The target is an NfeD-like C-terminal domain-containing protein from an unclassified member of the Cyanobacteriota; the sequence shown may be just one domain of it.

Target sequence: MMMLLPKTNSLDYAIVDKPIALHQPGRIKYQGTYWKAALADPSCERIEVGESVRVVDRQGITLLVTPVSFESV

The binder is a nanobody, a single antibody domain that meets its target through three loops, CDR1 to CDR3. Residues are numbered straight along each chain, not by an antibody scheme.

Starting binder: QVQLQESGGGLVQTGGSLRLSCKASGRTSGIKNVAWSRQAPGKQREFVASIEESDGSTYYSGSVKGRFTVSRDNAKETVYLQMNDLKPEDSAVYYCAAIEERRRKGRLIATFYWGRGTQVTVSS

Structure prediction before any mutation:
């Protein structure tokens, strides 16, 4: 849940707006706007709407993302 | 797994300076970012400053930009907050936090660790 994060401009986390699946790019809300997004790692097969991702790379207009789970200690 | 200890707080007059330290111990290799926040009585905790592990980039809230500097000592696993031109509004408990990321089966686990805090009091 991204509401537990400290506010920071340093980590590239985003929220999925359209599902992202293997070979099917979706969409994320990232830095106040929407981007086409694809899975960075094929061992993750699908990321659903509302899940958090980390932007790990960019290929043209498509951002490559990995799903993120958050924990606080 | 990661322990954070703040130090360097105290009482200082308006216009004065303090340097806070955040020492990290334990399994620190996965830490990606260290941040300072603060909380005054009856107020919500607010972001102050942060530093990226990867390239040393720094970020500041508008209320402290130009007066506070965050830095890191590469060898000592310690992050500092240099606070100059202190104002009574800066009085708060200051906390450091670390963000760790680990990879598990195509997923990242982002874990947040918080220190216990150090009190800063700025007198008029």
């Amino acid at each position: 849940m991204m509401m537990l994060l400290p506010k920071t401009n340093s980590l590239d986390y985003a929220i999925v707006d359209k599902p992202i699946a293997l070979h099917q790019p979706g969409r994320i809300k990232y830095q106040g706007t929407y981007w086409k997004a694809a899975l960075a790692d094929p061992s993750c097969e699908r990321i659903e709407v509302g899940e958090s991702v980390r932007v790990v790379d960019r290929q043209g207009i498509t951002l490559l993302v990995t799903p993120v789970s958050f924990e606080s200690v | 797994q990661v322990q954070l200890q703040e130090s360097g707080g105290g009482l200082v007059q308006t216009g004065g300076s303090l340097r806070l330290s955040c020492k990290a111990s334990g399994r620190t290799s996965g830490i990606k970012n260290v941040a300072w926040s603060r909380q005054a009585p009856g107020k919500q905790r607010e972001f102050v400053a942060s530093i990226e592990e990867s390239d040393g980039s720094t970020y500041y809230s508008g209320s402290v930009k130009g007066r506070f500097t965050v830095s890191r000592d590469n060898a000592k696993e310690t992050v500092y907050l240099q606070m100059n031109d202190l104002k009574p509004e800066d009085s708060a408990v200051y906390y450091c936090a670390a963000i760790e990321e680990r990879r598990r089966k195509g997923r990242l686990i982002a874990t947040f660790y918080w220190g216990r805090g150090t009190q800063v009091t700025v007198s008029s």

The site combines a greasy N-terminal stretch of the target, including L5, P6 and L11, with the strand from T66 to V73. Charged residues lie alongside: E51 and R54 on a strand, D41 in a loop. The starting binder's CDR3 runs next to the T66–V73 strand, and the backbones of L108, A110 and F112 hydrogen-bond to it. Around that core, R107 and E101 form salt bridges with the target's E51 and R54, while F112 covers L5, P6 and F70.

Both the structures and the outcomes here are computed, by a model that scores predicted interfaces; nothing has been measured. Each step mutates the template, the leading design so far, and a variant replaces it only by coming out ahead.

## Step 1: R103D/A110V

Both mutations are in CDR3. In the template, R103 forms a salt bridge with the target's D41. A110 rests on F70 while its backbone bonds to S69 and E71.

The variant comes out behind in the prediction, so the template stays. The model finds no binding pose it trusts, which leaves no new contacts to read. A likely factor is charge: D103 would bring a second acid towards D41 in place of an attractive partner. The valine's share is unknown.

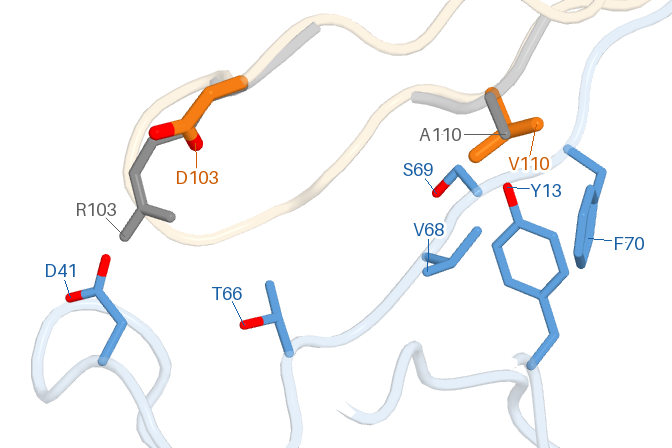
Close-up of R103D/A110V with the old side chains in gray, the new ones in orange and target residues, including D41, S69 and F70, in blue. The close-ups each come from a single predicted structure, whose polar contacts are dashed; the text counts only contacts that most of the models share.

## Step 2: G106N/R107G/L108K/Y113V

Four CDR3 positions change together. G106 lies near the target's D41–C44 loop without firm contact. R107 pairs with E51, covers P67 and hydrogen-bonds to S69. L108 sits against R54, T66 and V68, and Y113 against V73.

Predicted binding is sharply reduced, and the template is kept. Again there is no reliable pose. The mutations remove the positive partner of E51 and place a lysine close to the target's own R54, so unfavorable charge probably contributes, though the four effects cannot be separated.

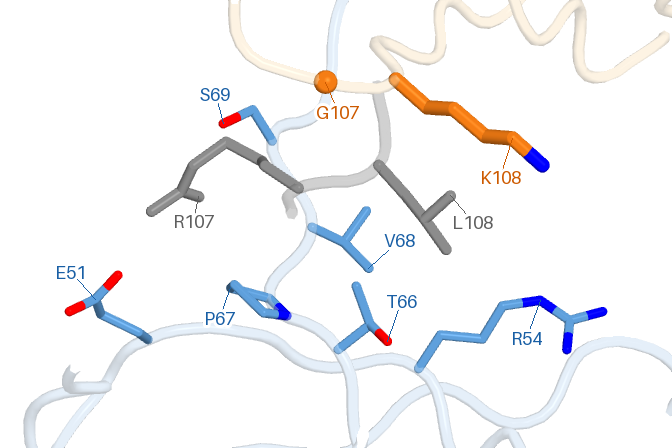
Close-up of R107G and L108K, laid onto the earlier design's pose, near target residues E51, R54, P67 and V68.

## Step 3: L108I/A110I

Here two residues of the paired CDR3 strand become isoleucine. L108 covers R54, T66 and V68; A110 touches only F70 with its small side chain. Both bond to the target strand through their backbones.

The variant comes out ahead in the prediction and becomes the template, carrying I108 and I110 forward. I108 keeps every contact of the leucine, and I110 adds L11 to F70. The binder's F47 now reaches P6, while I99 lets go of L11 and E101 loses its hydrogen bond to Y13. The larger greasy side chain at 110 probably helps, but the two mutations were not tested apart.

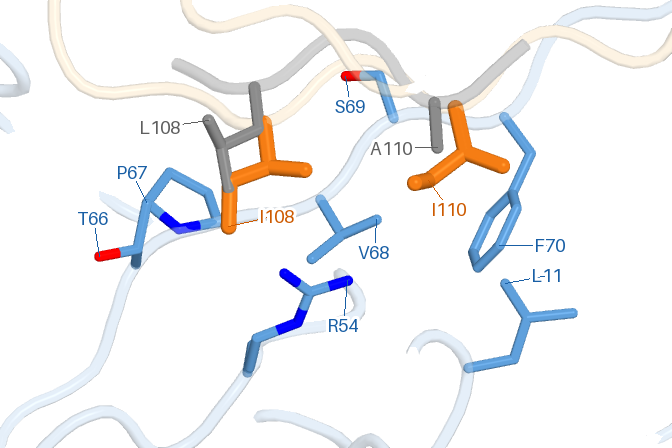
Close-up of L108I and A110I beside target residues L11, R54, V68 and F70.

## Step 4: I108W/I110D/T111S/F112I

This step alters four consecutive CDR3 residues. I108 and I110 have the contacts just described. T111 hydrogen-bonds to the target's E71, and F112 packs against L5 and P6 while its backbone pairs with E71 and V73.

Predicted binding falls a long way, so the template is unchanged. No pose emerges with confidence. An aspartate at 110 would put a charge where the template meets the greasy L11 and F70, a plausible part of the problem among four simultaneous mutations.

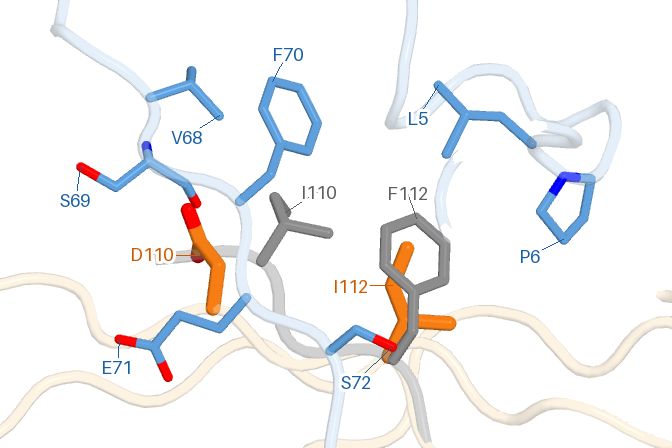
Close-up of I110D and F112I, laid onto the earlier design's pose, near target residues L5, P6, F70 and E71.

## Step 5: N33I/R103Y

One mutation is in CDR1, the other in CDR3. N33 lies near the target's P6, K7 and T8 without gripping them. In the current template pose, R103 sits close to R54, positive beside positive.

Predicted binding is improved, and both mutations enter the template. I33 packs against L11, and Y103 hydrogen-bonds to D41. Nearby, F47 gains L5 and Y59 gains P6, while I99 gives up P6. The likely reason is a better match of character: a greasy residue by a greasy patch, and no like charges at 103. Their separate shares are unknown.

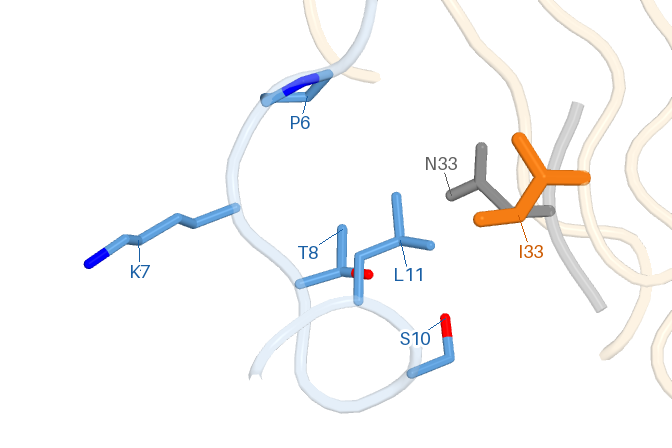
Close-up of N33I beside target residues P6, K7, T8 and L11.

## Step 6: K32D/S50A/I109Y/T111I

These mutations span all three loops. K32, in CDR1, has no lasting contact with the target. S50, in CDR2, is near L5 and P6. In CDR3, I109 and T111 both pack against E71, and T111 also hydrogen-bonds to it.

The variant comes out far ahead in the prediction, so D32, A50, Y109 and I111 join the template. A50 now packs against P6, Y109 moves its contact to S69, and I111 merely sits near E71 and V73. F112 gains L4, while the framework residue W114 loses M1. D32 still touches nothing steadily. These modest exchanges don't explain so large a gain, and no single mutation can claim it.

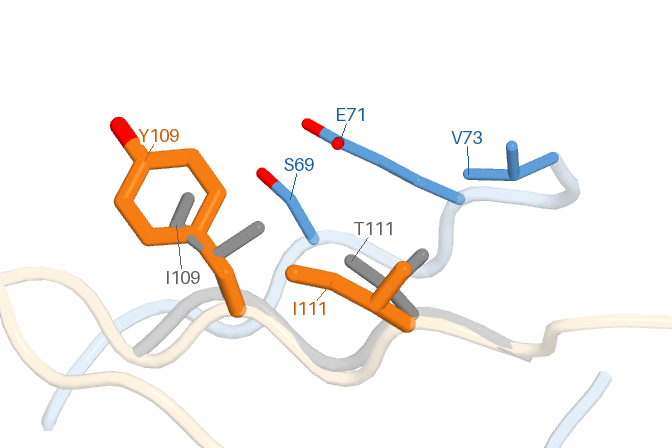
Close-up of I109Y and T111I beside target residues S69, E71 and V73.

## Step 7: I99V/E101A

Both residues are early in CDR3. I99 packs against the target's L5, and E101 holds a salt bridge with R54.

The variant comes out behind in the prediction, and the template stands. V99 keeps L5, but A101 has no steady partner; Y103 picks up T66. Losing the charge pair with R54 is the likeliest cause, since the greasy contact at 99 survives.

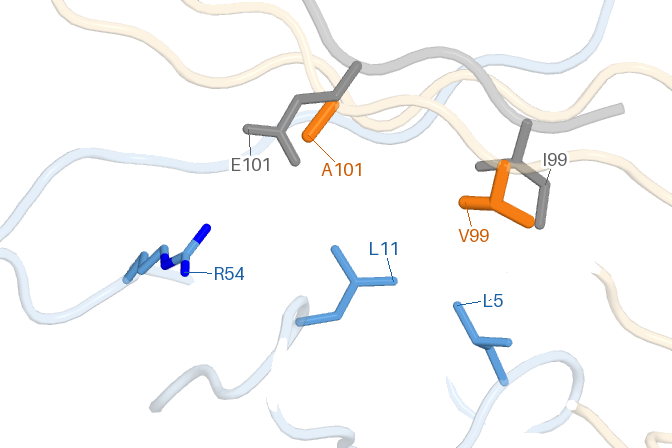
Close-up of I99V and E101A beside target residues L5, L11 and R54.

## Step 8: E101P/G106T/Y109R/I110G

Four CDR3 residues change. E101 pairs with R54, G106 lies near the 41–44 loop, Y109 packs against S69, and I110 covers F70 while its backbone bonds to S69 and E71.

Predicted binding is greatly reduced, so the template remains. The model cannot place this variant reliably. Proline removes the charge that answers R54, and glycine removes the greasy side chain over F70; either loss could matter, and the set doesn't distinguish them.

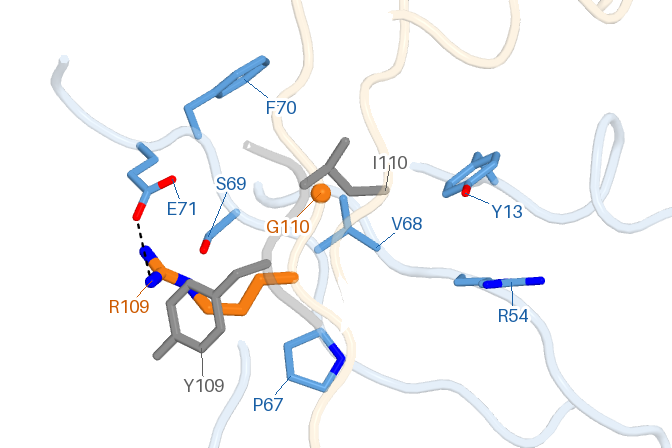
Close-up of Y109R and I110G beside target residues S69, F70 and E71.

## Step 9: G106L/R107A

The mutations are neighbors in CDR3. G106 makes no firm contact, whereas R107 pairs with E51, packs against P67 and hydrogen-bonds to S69.

The variant lands far behind in the prediction and is not carried forward. L106 gains S43, and A107 keeps P67 but loses E51 and S69. Elsewhere, I33 reaches L11 and E52 bonds to T8, while Y103 loses D41 and I108 loses V68. The missing positive charge opposite E51 probably costs more than the new contacts return.

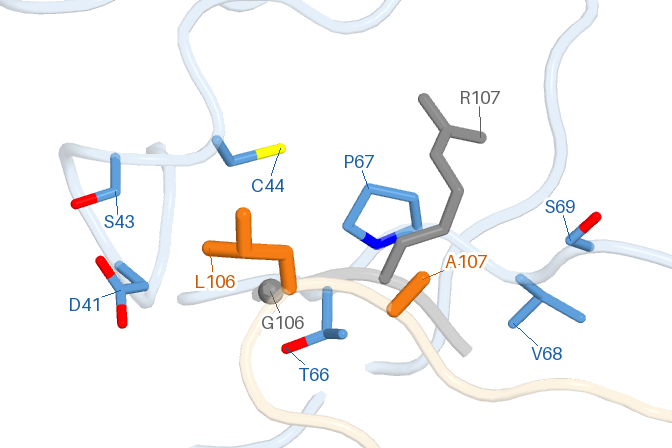
Close-up of G106L and R107A beside target residues D41, S43, P67 and S69.

## Step 10: F112Q/Y113F

This pair sits at the end of CDR3. F112 packs against the target's M1, L4 and L5, with its backbone bonded to E71 and V73. Y113 packs against V73.

Predicted binding drops heavily, leaving the template in place. Q112 keeps the backbone bonds but none of the side-chain packing, and F113 still covers V73. R45 and F47 lose L4, and Y59 loses P6. A polar side chain is probably a poor substitute for an aromatic one against this greasy patch.

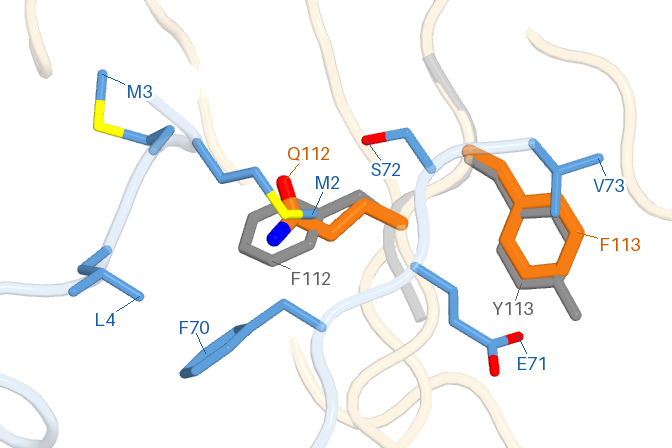
Close-up of F112Q and Y113F beside target residues L4, E71 and V73.

## Step 11: G106H/Y113V

Here a CDR3 glycine becomes histidine and a tyrosine becomes valine. G106 passes near D41, S43 and C44 without real contact; Y113 rests on V73.

The variant comes out behind in the prediction, so the template is retained. Yet H106 hydrogen-bonds to D41 and packs against D41, S43 and C44, while V113 still touches V73. The listed contacts don't explain the decline.

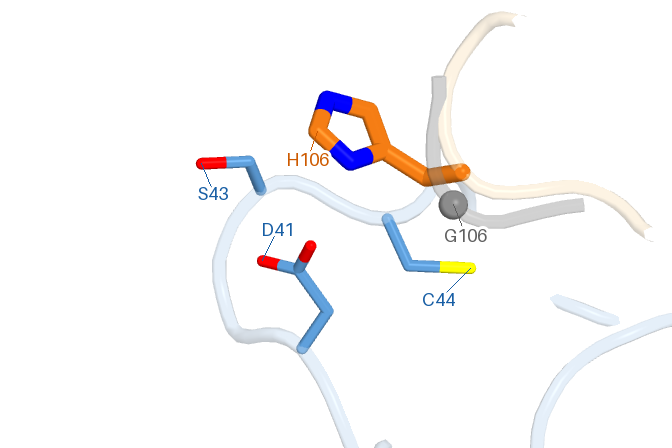
Close-up of G106H beside target residues D41, S43 and C44.

## Step 12: Y103F/R107G

Both mutations remove polar groups from CDR3. Y103 hydrogen-bonds to D41, and R107 makes its salt bridge to E51 along with contacts to P67 and S69.

Predicted binding is far lower, and neither mutation is kept. F103 merely lies near R54, and G107 near T66 and P67. I33 gains T8 and L11, and E52 bonds to T8, but F47 loses L5 and F112 loses L4. Lost polar and charged partners are the likely reason, though the two positions cannot be told apart.

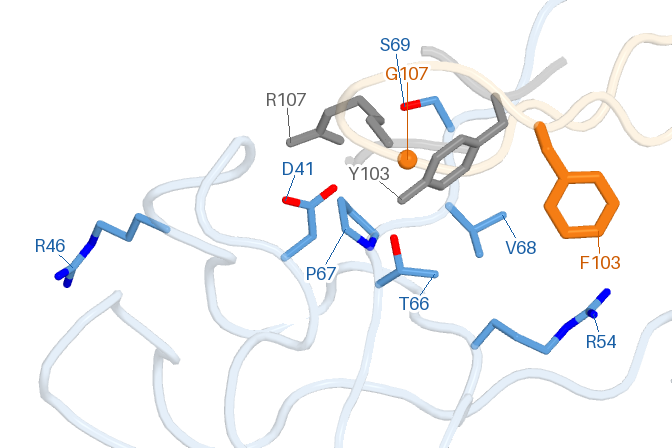
Close-up of Y103F and R107G beside target residues D41, R54, P67 and S69.

## Step 13: R107Y/F112P

The step changes R107, the partner of E51, P67 and S69, and F112, which covers M1, L4 and L5 and bonds through its backbone to E71 and V73.

The variant falls far behind in the prediction; the template holds. Y107 packs against C44 and P67, but P112 only sits near E71 and V73, its backbone bonds gone. Y109 and I111 gain E71 and Y103 gains T66, while F47 loses L4 and W114 its hydrogen bond to S72. Losing both the charge at 107 and the aromatic ring at 112 probably hurts.

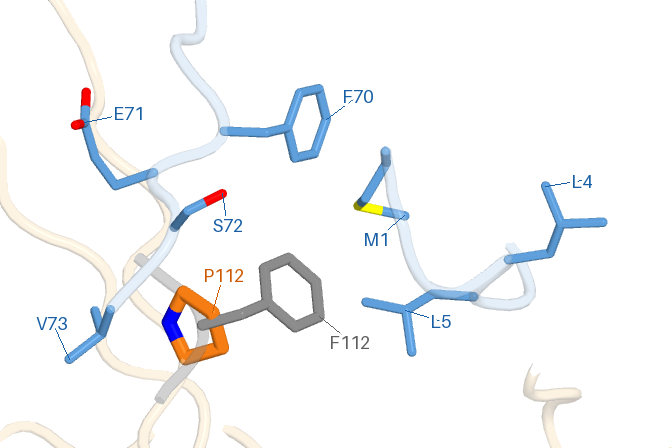
Close-up of F112P beside target residues M1, L4, L5, E71 and V73.

## Step 14: G106R/I110L/F112L/Y113F

Four CDR3 residues change. G106 is loosely placed by the 41–44 loop, I110 covers F70, F112 covers M1, L4 and L5, and Y113 covers V73.

Predicted binding is strongly reduced, so none of these mutations is adopted. R106 gains a salt bridge with D41 and a hydrogen bond to S43, and L110 reaches Y13, V68 and F70. L112 keeps its backbone bonds but loses all three greasy partners, while F113 holds V73. Y103 also loses D41, and I99 loses L5. The smaller side chain at 112 is a likely weakness, unproven in this mixture.

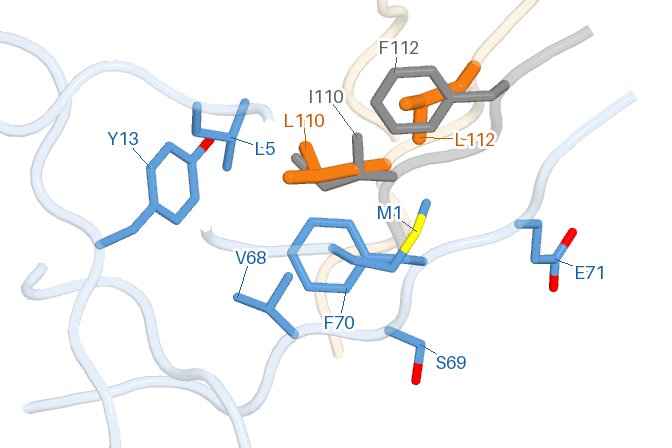
Close-up of I110L and F112L beside target residues L5, Y13, V68 and F70.

## Step 15: I108T/Y113L

I108 packs against R54, T66 and V68 and bonds through its backbone to P67 and S69. Y113 packs against V73.

The variant comes out far behind in the prediction, and the template carries on. T108 keeps R54, V68 and the backbone bonds, and hydrogen-bonds to T66; L113 keeps V73. I33 gains L5, T8 and L11, but F47 loses L5, and A50 and Y59 lose P6. Threonine's greater polarity may suit the spot by V68 less well.

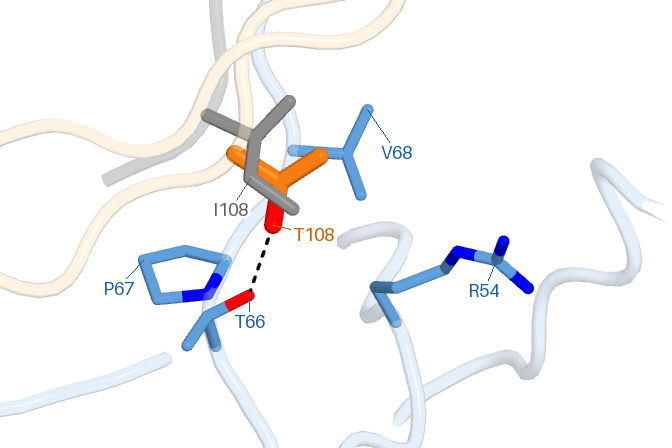
Close-up of I108T beside target residues R54, T66, P67 and V68.

## Step 16: Y59R/K105R/I111P/F112Y

One CDR2 and three CDR3 residues change. Y59 packs against P6 and T8, K105 lies near S43 and C44, I111 near E71 and V73, and F112 on its greasy patch.

Predicted binding is severely reduced, and the template is untouched. No dependable pose results. Proline at 111, between two residues whose backbones pair with the target, could disturb the strand, but the other mutations may contribute.

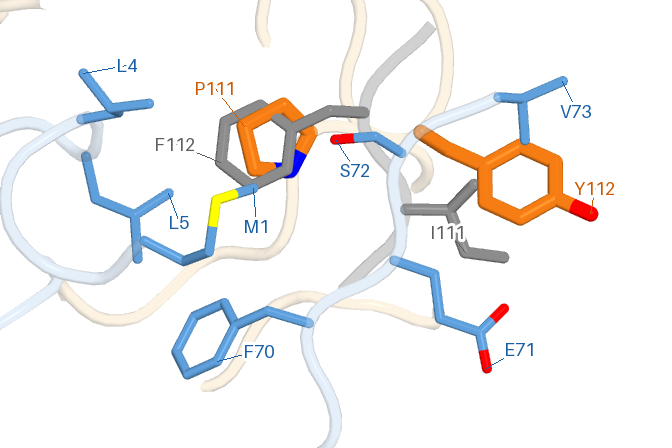
Close-up of I111P and F112Y, laid onto the earlier design's pose, near target residues M1, L4, L5 and E71.

## Step 17: E101D/I108F

E101 holds its salt bridge with R54, and I108 packs against R54, T66 and V68.

The variant comes out behind in the prediction, so the template keeps its place. D101 preserves the salt bridge, and F108 retains every contact while adding V56. I33 gains L11 and E52 bonds to T8; F47 loses L5. On contacts alone, the result is unexplained.

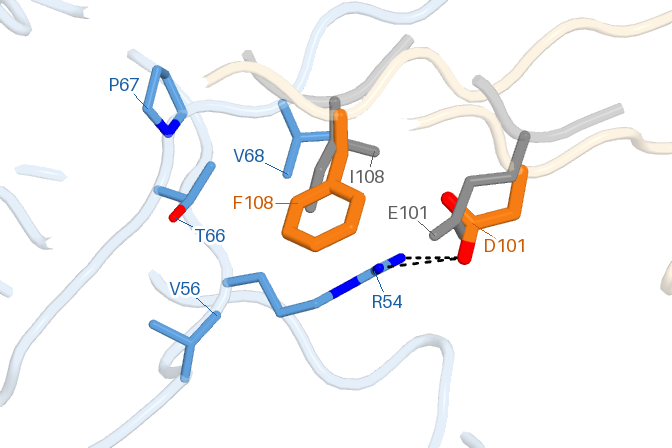
Close-up of E101D and I108F beside target residues R54, V56, T66 and V68.

## Step 18: E101R/Y113S

The first mutation reverses the charge facing R54. The second shrinks Y113, which packs against V73.

Predicted binding is much reduced, and the template stays. R101 hydrogen-bonds to the backbone of S10 but lies close to R54, and S113 only approaches V73. I33 gains L11, and E52 bonds to T8 and to the backbone of S10. Meanwhile A50 loses P6, F112 loses L4 and W114 loses S72. Like charges at R54 are a probable cause.

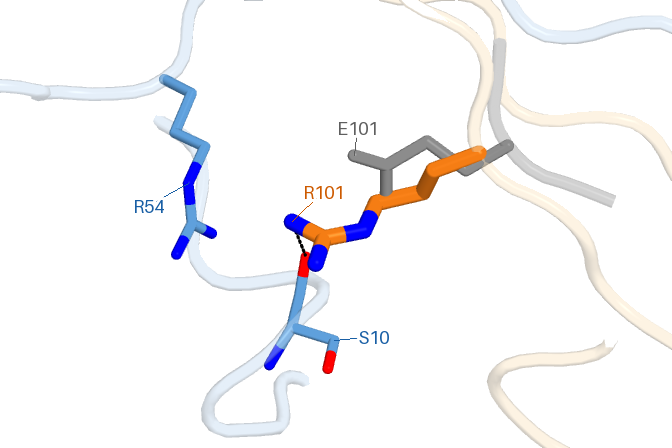
Close-up of E101R beside target residues S10 and R54.

## Step 19: I33H/R107N

I33, in CDR1, packs against P6. R107 pairs with E51, covers P67 and hydrogen-bonds to S69.

The variant comes out far behind in the prediction and is set aside. H33 is only near P6, N107 retains P67 alone, the whole pose shifts, and R45 loses L4. Asparagine carries no charge to answer E51, a likely part of the loss.

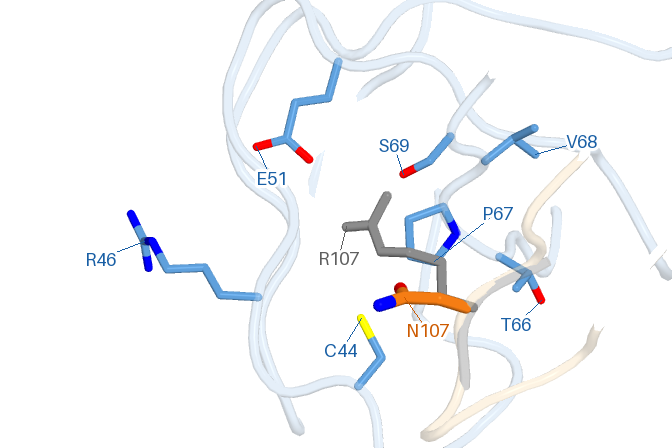
Close-up of R107N beside target residues E51, P67 and S69.

## The final design

The leading design is the template from step 6. It carries K32D, N33I, S50A, R103Y, L108I, I109Y, A110I and T111I, and its predicted binding is far ahead of the start.

Final binder: QVQLQESGGGLVQTGGSLRLSCKASGRTSGIDIVAWSRQAPGKQREFVAAIEESDGSTYYSGSVKGRFTVSRDNAKETVYLQMNDLKPEDSAVYYCAAIEERYRKGRIYIIFYWGRGTQVTVSS

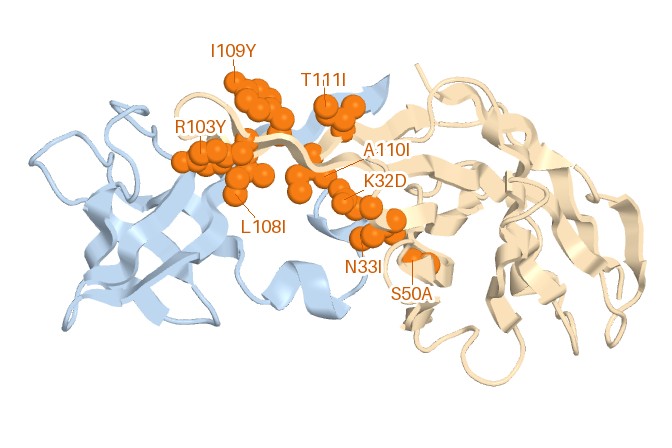
The whole final complex, with the target in pale blue, the binder in pale orange and the side chains that differ from the start as orange spheres.

## What this target wants from a binder

The predictions favor a CDR3 strand that pairs with the target's T66–V73 strand and presents greasy side chains on either side of it. Isoleucine serves at 108 and 110. At 108, lysine, tryptophan, threonine and phenylalanine all trail, even where contacts survive. At 110, aspartate, glycine and leucine do too. All of these came with other mutations.

Position 112 favors phenylalanine, which covers M1, L4 and L5. Isoleucine, glutamine, proline, leucine and tyrosine all accompany large predicted losses. Small or greasy residues at 33 and 50, with F47 and Y59, extend the cover over the N-terminal stretch.

Charge needs matching. Arginine at 107 answers E51, and every replacement tried there falls far behind, always alongside another mutation. An acid at 101 suits R54; alanine, proline and arginine trail, and so does aspartate in its pair, despite keeping the salt bridge. At 103, tyrosine reaches D41 without placing a positive charge beside R54.

Less is certain at 106 and 113. Every replacement of G106 trails, even those that gain contacts, so keeping glycine is the cautious choice. Y113 was never changed alone, and its substitutes trail even when they still touch V73.

The things to avoid are like charges near R54 or D41, polar or charged side chains against the greasy patches, and proline within the paired strand. More contacts do not guarantee a better prediction, and only experiments can show whether any of these designs binds.